# Refining a nanobody against an N-acetyltransferase domain

A phenylalanine on a strand of the target offers its aromatic ring to a binder, amid a site of valines, methionines and polar loops. The target is an N-acetyltransferase domain-containing protein from Gammaproteobacteria, and the binder is a nanobody. All structures and outcomes described here are computed, and none is measured.

Target sequence: MKAIDLPDGLGLRMETASDRPFISSLFHQVRSHFYLAEQESDYIHQVIDHQLELQTQGYGNQAPNAVSMIILKTGTPIGRIVLDFGNNIAHLLDIALIQEVRNKGYGTSVIQAIQHVAQKQMLPVGLSVEHQNPTAKSLYQTLGFRPVERTATHDFMMWYPIPC

Starting nanobody: EVQLVESGGGLVQAGESLRLSCAASGSISRFLLLGWYRQPPGKQREGVAAILRGDIIVYAESVKGRFAISKANAKNTVYLQMNSLRPEDTAVYYCKVGDDRPAYWGQGTQVTVSS

This is the structural model for those sequences.
């Protein structure tokens, strides 16, 4: 049995209760565009906090065996990933990095490590990306994910391990 | 339905070790998640260690290097070896197993670490 190996001082660990302030901050950073709306800042803050609560509850109902992990760079939290290793698909349910470290290849390295683990088990990797997030979609396409299903708000993308 | 029974908890001094066992009523080899979680007094339940897809191990940062999760498929048992225990490790420890269906939880075993 083996840990997920990551390059360049990157690491993964299970999320704990003490990570809640970091995760909340990360959630707000990813949703910073909500503050462009003509609404009070306190209201927007509450909307984003509610979305975090809904995401947490949704995983509990639909992916009860998902594991939330903190992405580290040299021991410092830089992001979060939520994984559900299913029977037929590894689901990457969420991945986010703090703004300061984006576009440095860290997201690529984390996803590639998941693909490597999935390859050893001949397990496809699936994820959903919002239609209005072309940067993430482009990254996933570069990593070999392809759209296989489209909903009103998201594309579902799949990466398949190489046979043999 | 799977039944889980945790054992091995107790009262120990800081620096000592305990080994927790989680005996399952059926085969554990099919489960996609085998894990240990804990609920400290007055706090929410949190993850401690997990085996994913029978092979991938993850830990909470506070327990890395001190705790070790393992399993014995032949005994339908998941283990948590807890070394160098600290008062902060005091909690009810729960075993969790899961597949594509809803997860199953044990009833918990108390671990108390006195200074």
């Amino acid at each position: 049995m083996k840990a997920i190996d990551l390059p360049d001082g990157l690491g993964l660990r299970m999320e704990t209760a003490s990570d809640r302030p970091f995760i909340s901050s990360l959630f707000h950073q990813v949703r910073s565009h909500f503050y462009l709306a003509e609404q009070e800042s306190d209201y927007i803050h509450q909307v984003i906090d509610h979305q975090l609560e809904l995401q947490t509850q949704g995983y509990g109902n639909q992916a009860p065996n998902a594991v939330s992990m903190i992405i580290l760079k040299t021991g410092t939290p830089i992001g979060r990933i939520v994984l559900d290793f299913g029977n037929n698909i590894a689901h990457l349910l969420d991945i986010a990095l703090i703004q300061e470290v984006r576009n440095k290849g860290y997201g690529t390295s984390v996803i590639q490590a998941i693909q490597h683990v999935a390859q050893k088990q001949m397990l496809p990797v699936g994820l959903s990306v919002e239609h209005q997030n072309p940067t993430a979609k482009s990254l996933y396409q570069t990593l070999g994910f392809r759209p296989v299903e489209r909903t009103a708000t998201h594309d579902f993308m799949m990466w398949y391990p190489i046979p043999c | 339905e799977v039944q889980l029974v945790e054992s091995g908890g107790g009262l120990v001094q800081a620096g000592e070790s305990l080994r927790l066992s989680c005996a399952a009523s059926g085969s554990i080899s099919r489960f996609l998640l085998l894990g240990w979680y804990r609920q400290p007094p007055g706090k929410q339940r949190e993850g401690v260690a997990a085996i994913l897809r029978g092979d991938i191990i993850v830990y909470a940062e506070s327990v890395k290097g001190r705790f070790a999760i393992s399993k014995a498929n032949a005994k339908n048992t998941v283990y948590l070896q807890m070394n160098s225990l600290r008062p902060e490790d005091t909690a009810v420890y729960y075993c969790k197993v899961g597949d594509d269906r809803p997860a199953y939880w044990g009833q918990g075993t108390q671990v108390t670490v006195s200074s």

Numbering runs sequentially along each chain, without an antibody scheme. At the start, the nanobody's CDR2 covers target Phe85 and reaches the target's N-terminus, while CDR1 and CDR3 meet the loops bearing target Asn65 and Asn87. Each variant is made from the best design so far, called the parent, and compared with it.

## 1. I57D + A103Y

Ile57 in CDR2 rests against target Met1 and shares a backbone hydrogen bond with target Lys2. Ala103 in CDR3 only grazes target Pro64 and Asn65.

Predicted affinity is much lower, and no reliable pose emerges. Aspartate is probably a poor partner for the nonpolar methionine, and tyrosine may crowd the target loop, but the two effects cannot be separated.

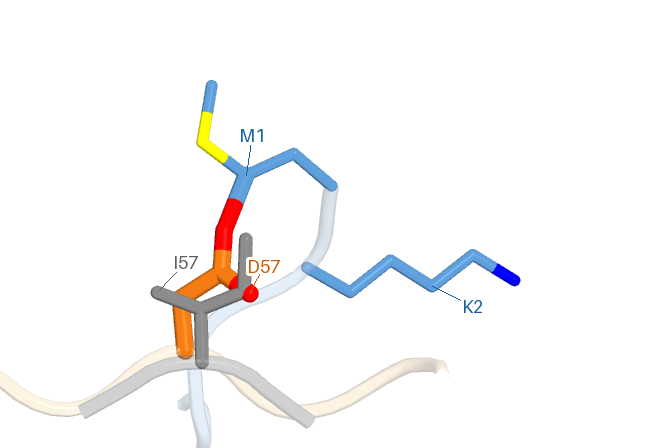
I57D beside target Met1 and Lys2, with the old side chain in gray, the new one in orange and target residues in blue. Throughout, dashed lines are the polar contacts of just the one model drawn; a bond that most other predictions lack is treated as absent in the text.

## 2. Y59N + D99T

Both residues bond through their main chains: Tyr59 in CDR2 to the backbone of target Met14, and Asp99 in CDR3 to target Asn65.

The variant is predicted to bind better and becomes the parent. Asn59 and Thr99 preserve those hydrogen bonds, which need no particular side chain. Elsewhere, binder Asp55 gains a bond to the backbone of target Met1, while binder Asp100 loses one to the backbone of target Asn87. This exchange does not clearly explain the gain, and neither replacement can be credited alone.

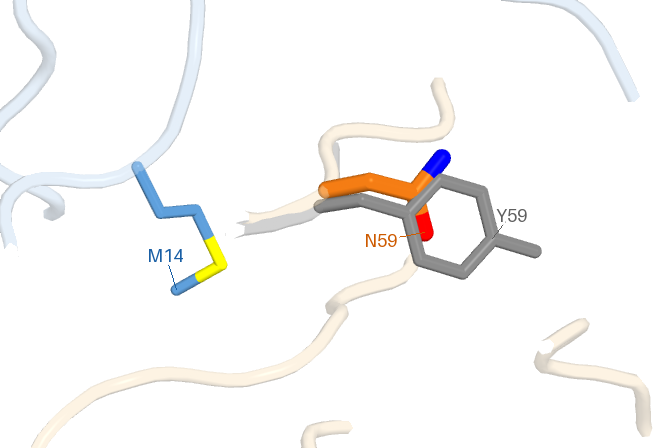
Y59N next to target Met14.

## 3. G54L

Gly54 in CDR2 has no side chain and makes only marginal contact with target Met1.

Leucine is computed to be strongly unfavorable. It reaches target Phe85, Val117 and Gln121, and other binder residues add packing, but hydrogen bonds disappear between binder Arg53 and target Gln121, binder Asp55 and target Met1, and binder Glu46 and target Ala17. The added bulk probably shifts the binder, at a cost that the new nonpolar contact does not repay.

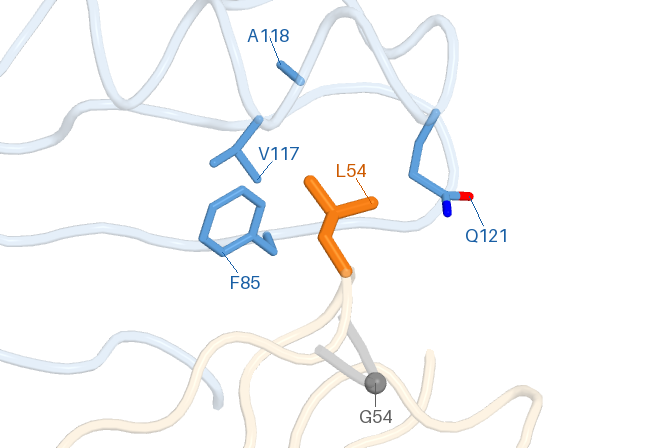
G54L with target Phe85, Val117, Ala118 and Gln121, the old binder superimposed on the new pose.

## 4. G98R

Gly98 in CDR3 just brushes target Asn65.

With arginine here, the nanobody is predicted to bind far worse. Its placement is too uncertain to assign contacts. The loop may lack room for a long, charged side chain, or may need a backbone shape that glycine adopts more easily.

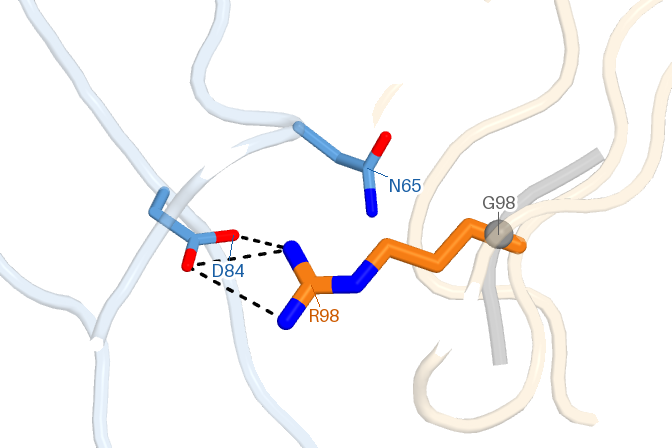
G98R near target Asn65 and Asp84.

## 5. L52D

Leu52 in CDR2 lies against target Val67 and Phe85, both on strands.

The replacement is computed to be highly unfavorable and yields no dependable pose. Aspartate is not much smaller than leucine, but pressing its charge against nonpolar side chains would strip away water without supplying a polar partner.

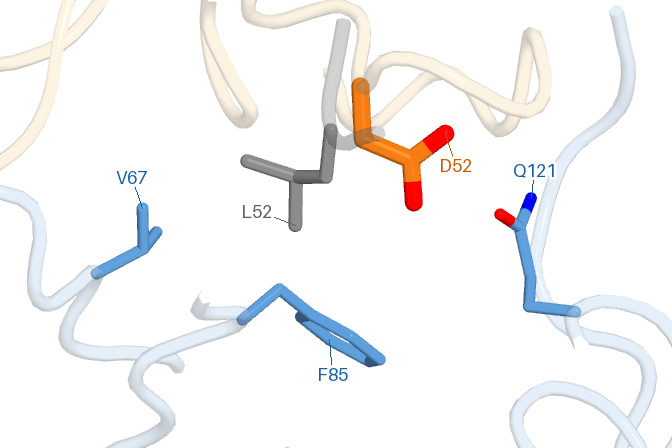
L52D overlaid on the parent's pose, with target Val67, Phe85 and Gln121.

## 6. L32F + L52K

Leu32 in CDR1 contacts target Gly86 and Asn87, while binder Leu52 covers target Val67 and Phe85.

The pair gives much lower predicted affinity, with the binding geometry unresolved. Lysine brings charge to a hydrophobic patch, as aspartate does, and may be unsuitable for the same reason. The larger ring at position 32 could also contribute.

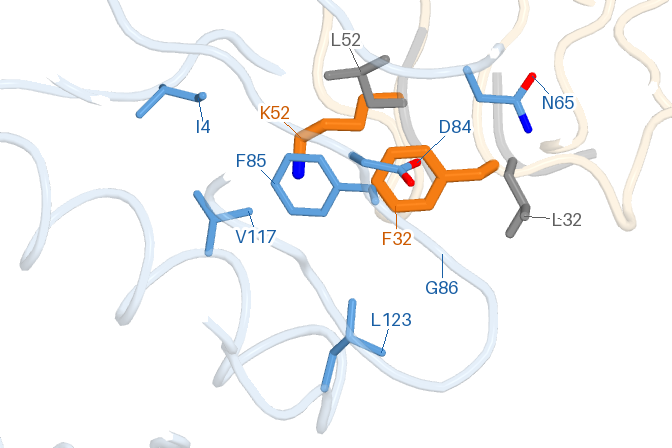
L32F + L52K overlaid on the parent's pose, with target Ile4, Asn65, Asp84, Phe85, Gly86, Val117 and Leu123.

## 7. I56E

Ile56 in CDR2 nestles among target Ile4, Phe85 and Val117.

This variant is predicted to bind much worse. Glu56 still touches Ile4 and Val117 but loses Phe85. Neighboring Asp55 gives up its hydrogen bonds to target Met1 and Lys2, and binder Glu46 leaves target Thr16. A carboxylate in this nonpolar cluster seems to unsettle the adjacent backbone pairing too.

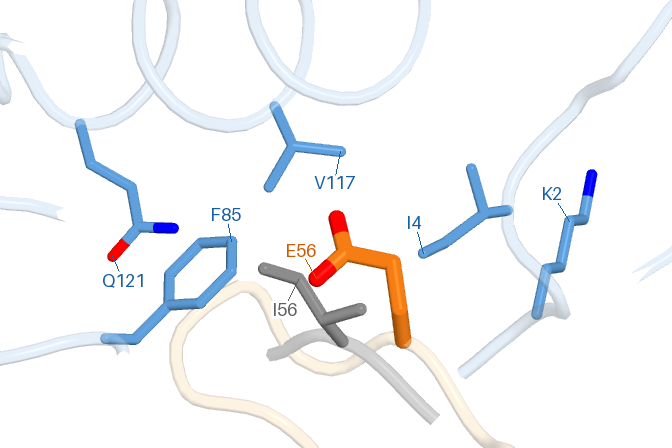
I56E among target Lys2, Ile4, Phe85, Val117 and Gln121.

## 8. D100T

In the parent, Asp100 of CDR3 forms a hydrogen bond with target Asn87.

Predicted affinity is far lower with threonine, and the complex cannot be modelled with confidence. Threonine can also form hydrogen bonds, but its branched side chain and hydroxyl probably cannot reproduce the reach and geometry of the carboxylate.

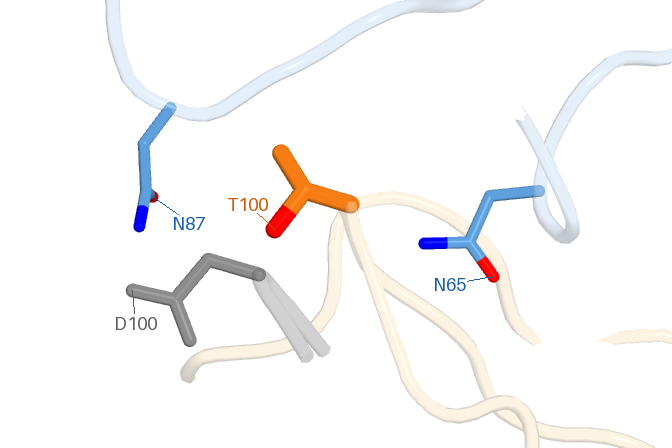
D100T overlaid on the parent's pose, with target Asn65 and Asn87.

## 9. L52T

Binder Leu52, in contact with target Val67 and Phe85, now gives way to a small, uncharged residue.

Threonine is computed to be very unfavorable, leaving no trustworthy pose. Charge therefore cannot be the whole problem at position 52. All the replacements tried here are more polar than leucine, which suggests a need for substantial nonpolar surface.

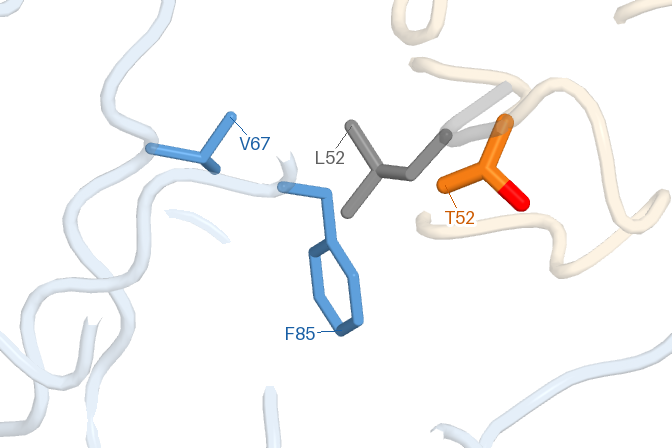
L52T overlaid on the parent's pose, with target Val67 and Phe85.

## 10. L33F + R53K

Leu33 in CDR1 leans on target Asn65. Arg53 in CDR2 stretches along target Phe85, Gln121 and Leu123, hydrogen bonding to Gln121 and to the backbone of Gly86 and Asn87.

Together the replacements are predicted to make binding far worse, and the new contacts are uncertain. Phenylalanine may be too bulky, or lysine may fit poorly. Keeping each residue's chemical class does not guarantee that the interface survives.

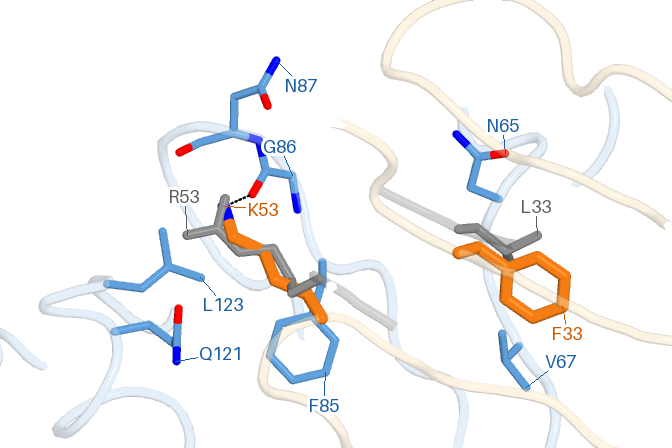
L33F + R53K with target Asn65, Val67, Phe85, Gly86, Asn87, Gln121 and Leu123.

## 11. L33I + I56G

Binder Leu33 touches target Asn65, and binder Ile56 sits between target Ile4, Phe85 and Val117.

The combination is computed to be strongly unfavorable, with no well-defined pose. Glycine would leave a gap in the hydrophobic cluster, a reading consistent with I56E, although the altered branching at position 33 may share the blame.

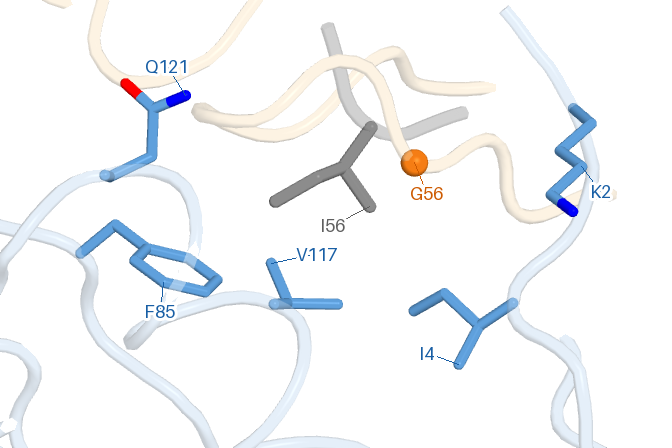
I56G with target Lys2, Ile4, Phe85, Val117 and Gln121.

## 12. P102Q

Pro102 in CDR3 makes only glancing contact with target Pro64.

Predicted affinity is higher, and this variant is the new parent. Gln102 forms a hydrogen bond to target Asn65 through its backbone. Proline restricts the main chain and lacks an amide hydrogen, so the gain may owe more to removing proline than to adding glutamine.

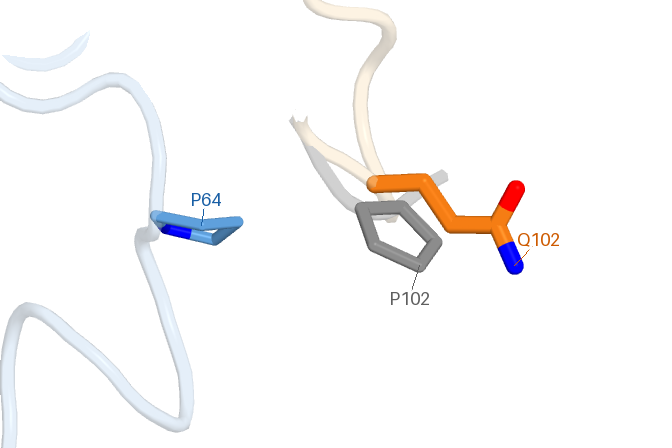
P102Q beside target Pro64.

## 13. L33R

Leu33, the CDR1 residue against target Asn65, is now replaced on its own.

The arginine variant is predicted to bind much worse and has no reliable placement. A long, charged side chain probably fits badly so near target Val67. All variants at this position are consistent with a preference for leucine, though only this one isolates it.

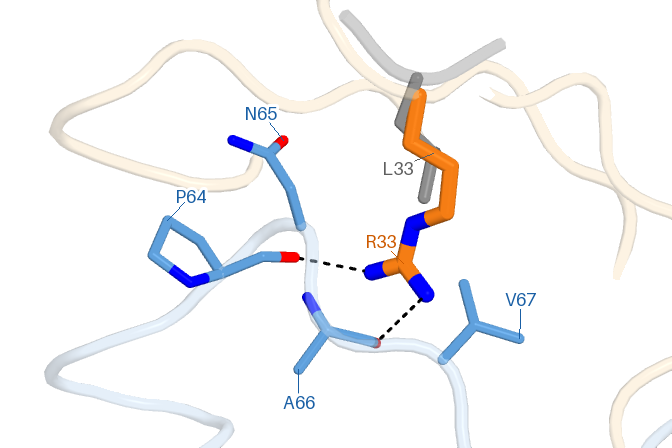
L33R with target Pro64, Asn65, Ala66 and Val67.

## 14. R53T

Binder Arg53 still contacts target Phe85, Gln121 and Leu123, with hydrogen bonds to Gly86, Asn87 and Gln121.

The replacement is computed to be favorable and is carried forward. Thr53 stays against Phe85 and Gln121 but loses Leu123 and those hydrogen bonds. Nearby, binder Leu32 moves from target Asn87 to Phe85, and binder Leu33 takes over target Val67 from Leu52. Binder Thr99 meets target Gly86, while binder Glu46 parts from target Thr16. A compact residue may let the loops settle around Phe85, and arginine's bonds may not repay the cost of immobilizing and desolvating it.

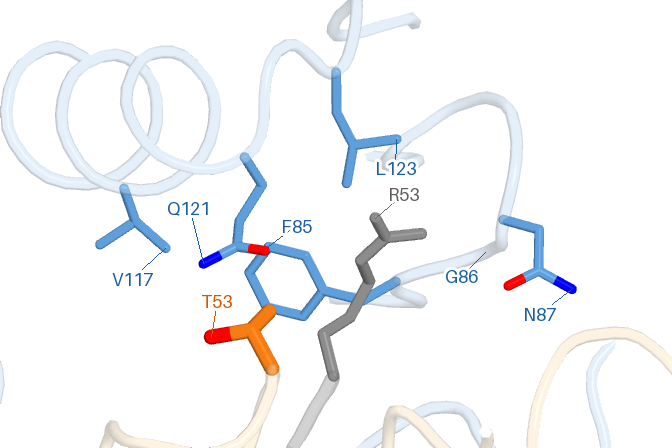
R53T with target Phe85, Gly86, Asn87, Val117, Gln121 and Leu123.

## 15. D55K + K96R

Asp55 in CDR2 pairs its backbone with that of target Lys2. Lys96 in CDR3 hydrogen bonds to the backbone of target Pro64.

Predicted affinity is much lower, even though both bonds persist and Lys55 reaches target Gln121. Some earlier contacts return, but binder Leu32, Leu33 and Thr53 lose target Phe85, Val67 and Gln121, respectively. Disturbed central packing or the added positive charge could be responsible, and neither replacement is tested alone.

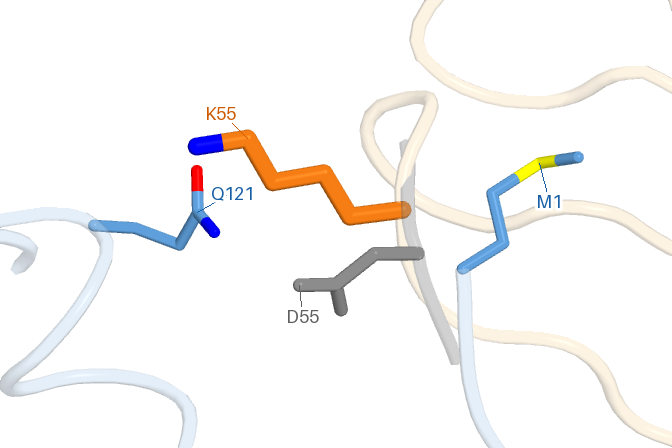
D55K with target Met1 and Gln121.

## 16. T99S

Thr99 in CDR3 sits against target Gly86.

Predicted affinity is essentially unchanged, so the parent stays. Ser99 trades that contact for a backbone hydrogen bond to target Asn65. Binder Leu52 reaches target Met69, and binder Thr53 adds contact with target Val117 and a backbone bond to Gln121. Threonine's methyl group appears dispensable, and the extra contacts bring no clear computed benefit.

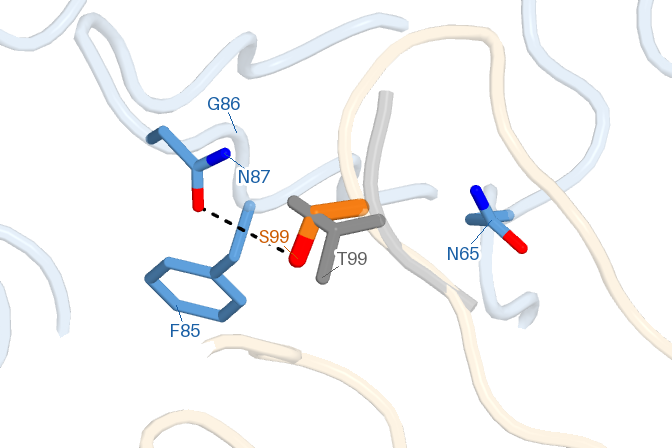
T99S with target Asn65, Phe85, Gly86 and Asn87.

## The final design and what the target favors

The best design is variant 14, which carries R53T + Y59N + D99T + P102Q. It is predicted to bind far better than the starting nanobody, and its interface is modelled with confidence.

Final nanobody: EVQLVESGGGLVQAGESLRLSCAASGSISRFLLLGWYRQPPGKQREGVAAILTGDIIVNAESVKGRFAISKANAKNTVYLQMNSLRPEDTAVYYCKVGTDRQAYWGQGTQVTVSS

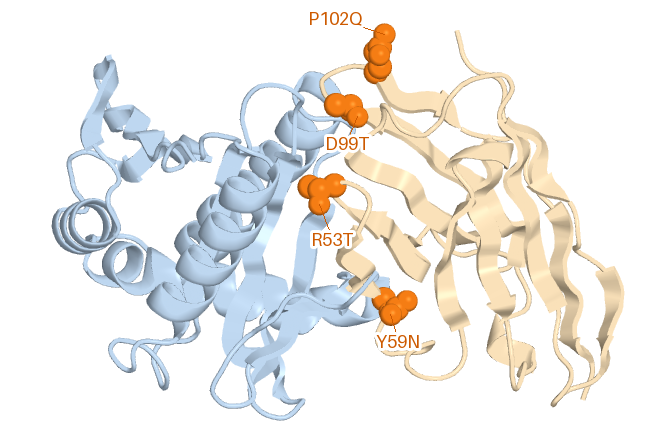
The whole final complex, with the target in pale blue, the binder in pale orange and side chains that differ from the start as orange spheres.

The predictions favor a largely nonpolar center. Binder Leu32, Leu52 and a compact Thr53 surround target Phe85, Leu33 covers target Asn65 and Val67, and Ile56 meets target Ile4 and Val117. Alongside, binder Ile57 and Asn59 pair their backbones with target Lys2 and Met14, while binder Tyr37, Ala50 and Val58 gather around Met14.

Toward the target's polar loops, they favor hydrogen bonding from CDR3: Lys96 to target Pro64, Asp100 to target Asn87, and the backbone of Gln102 to target Asn65. Threonine and serine serve about equally at binder position 99.

They disfavor polar or charged replacements for binder Leu33, Leu52 and Ile56, bulky ones for Gly54 and Gly98, and threonine in place of Asp100. In these models, side chains that suit the space and chemistry around target Phe85 matter more than simply adding contacts.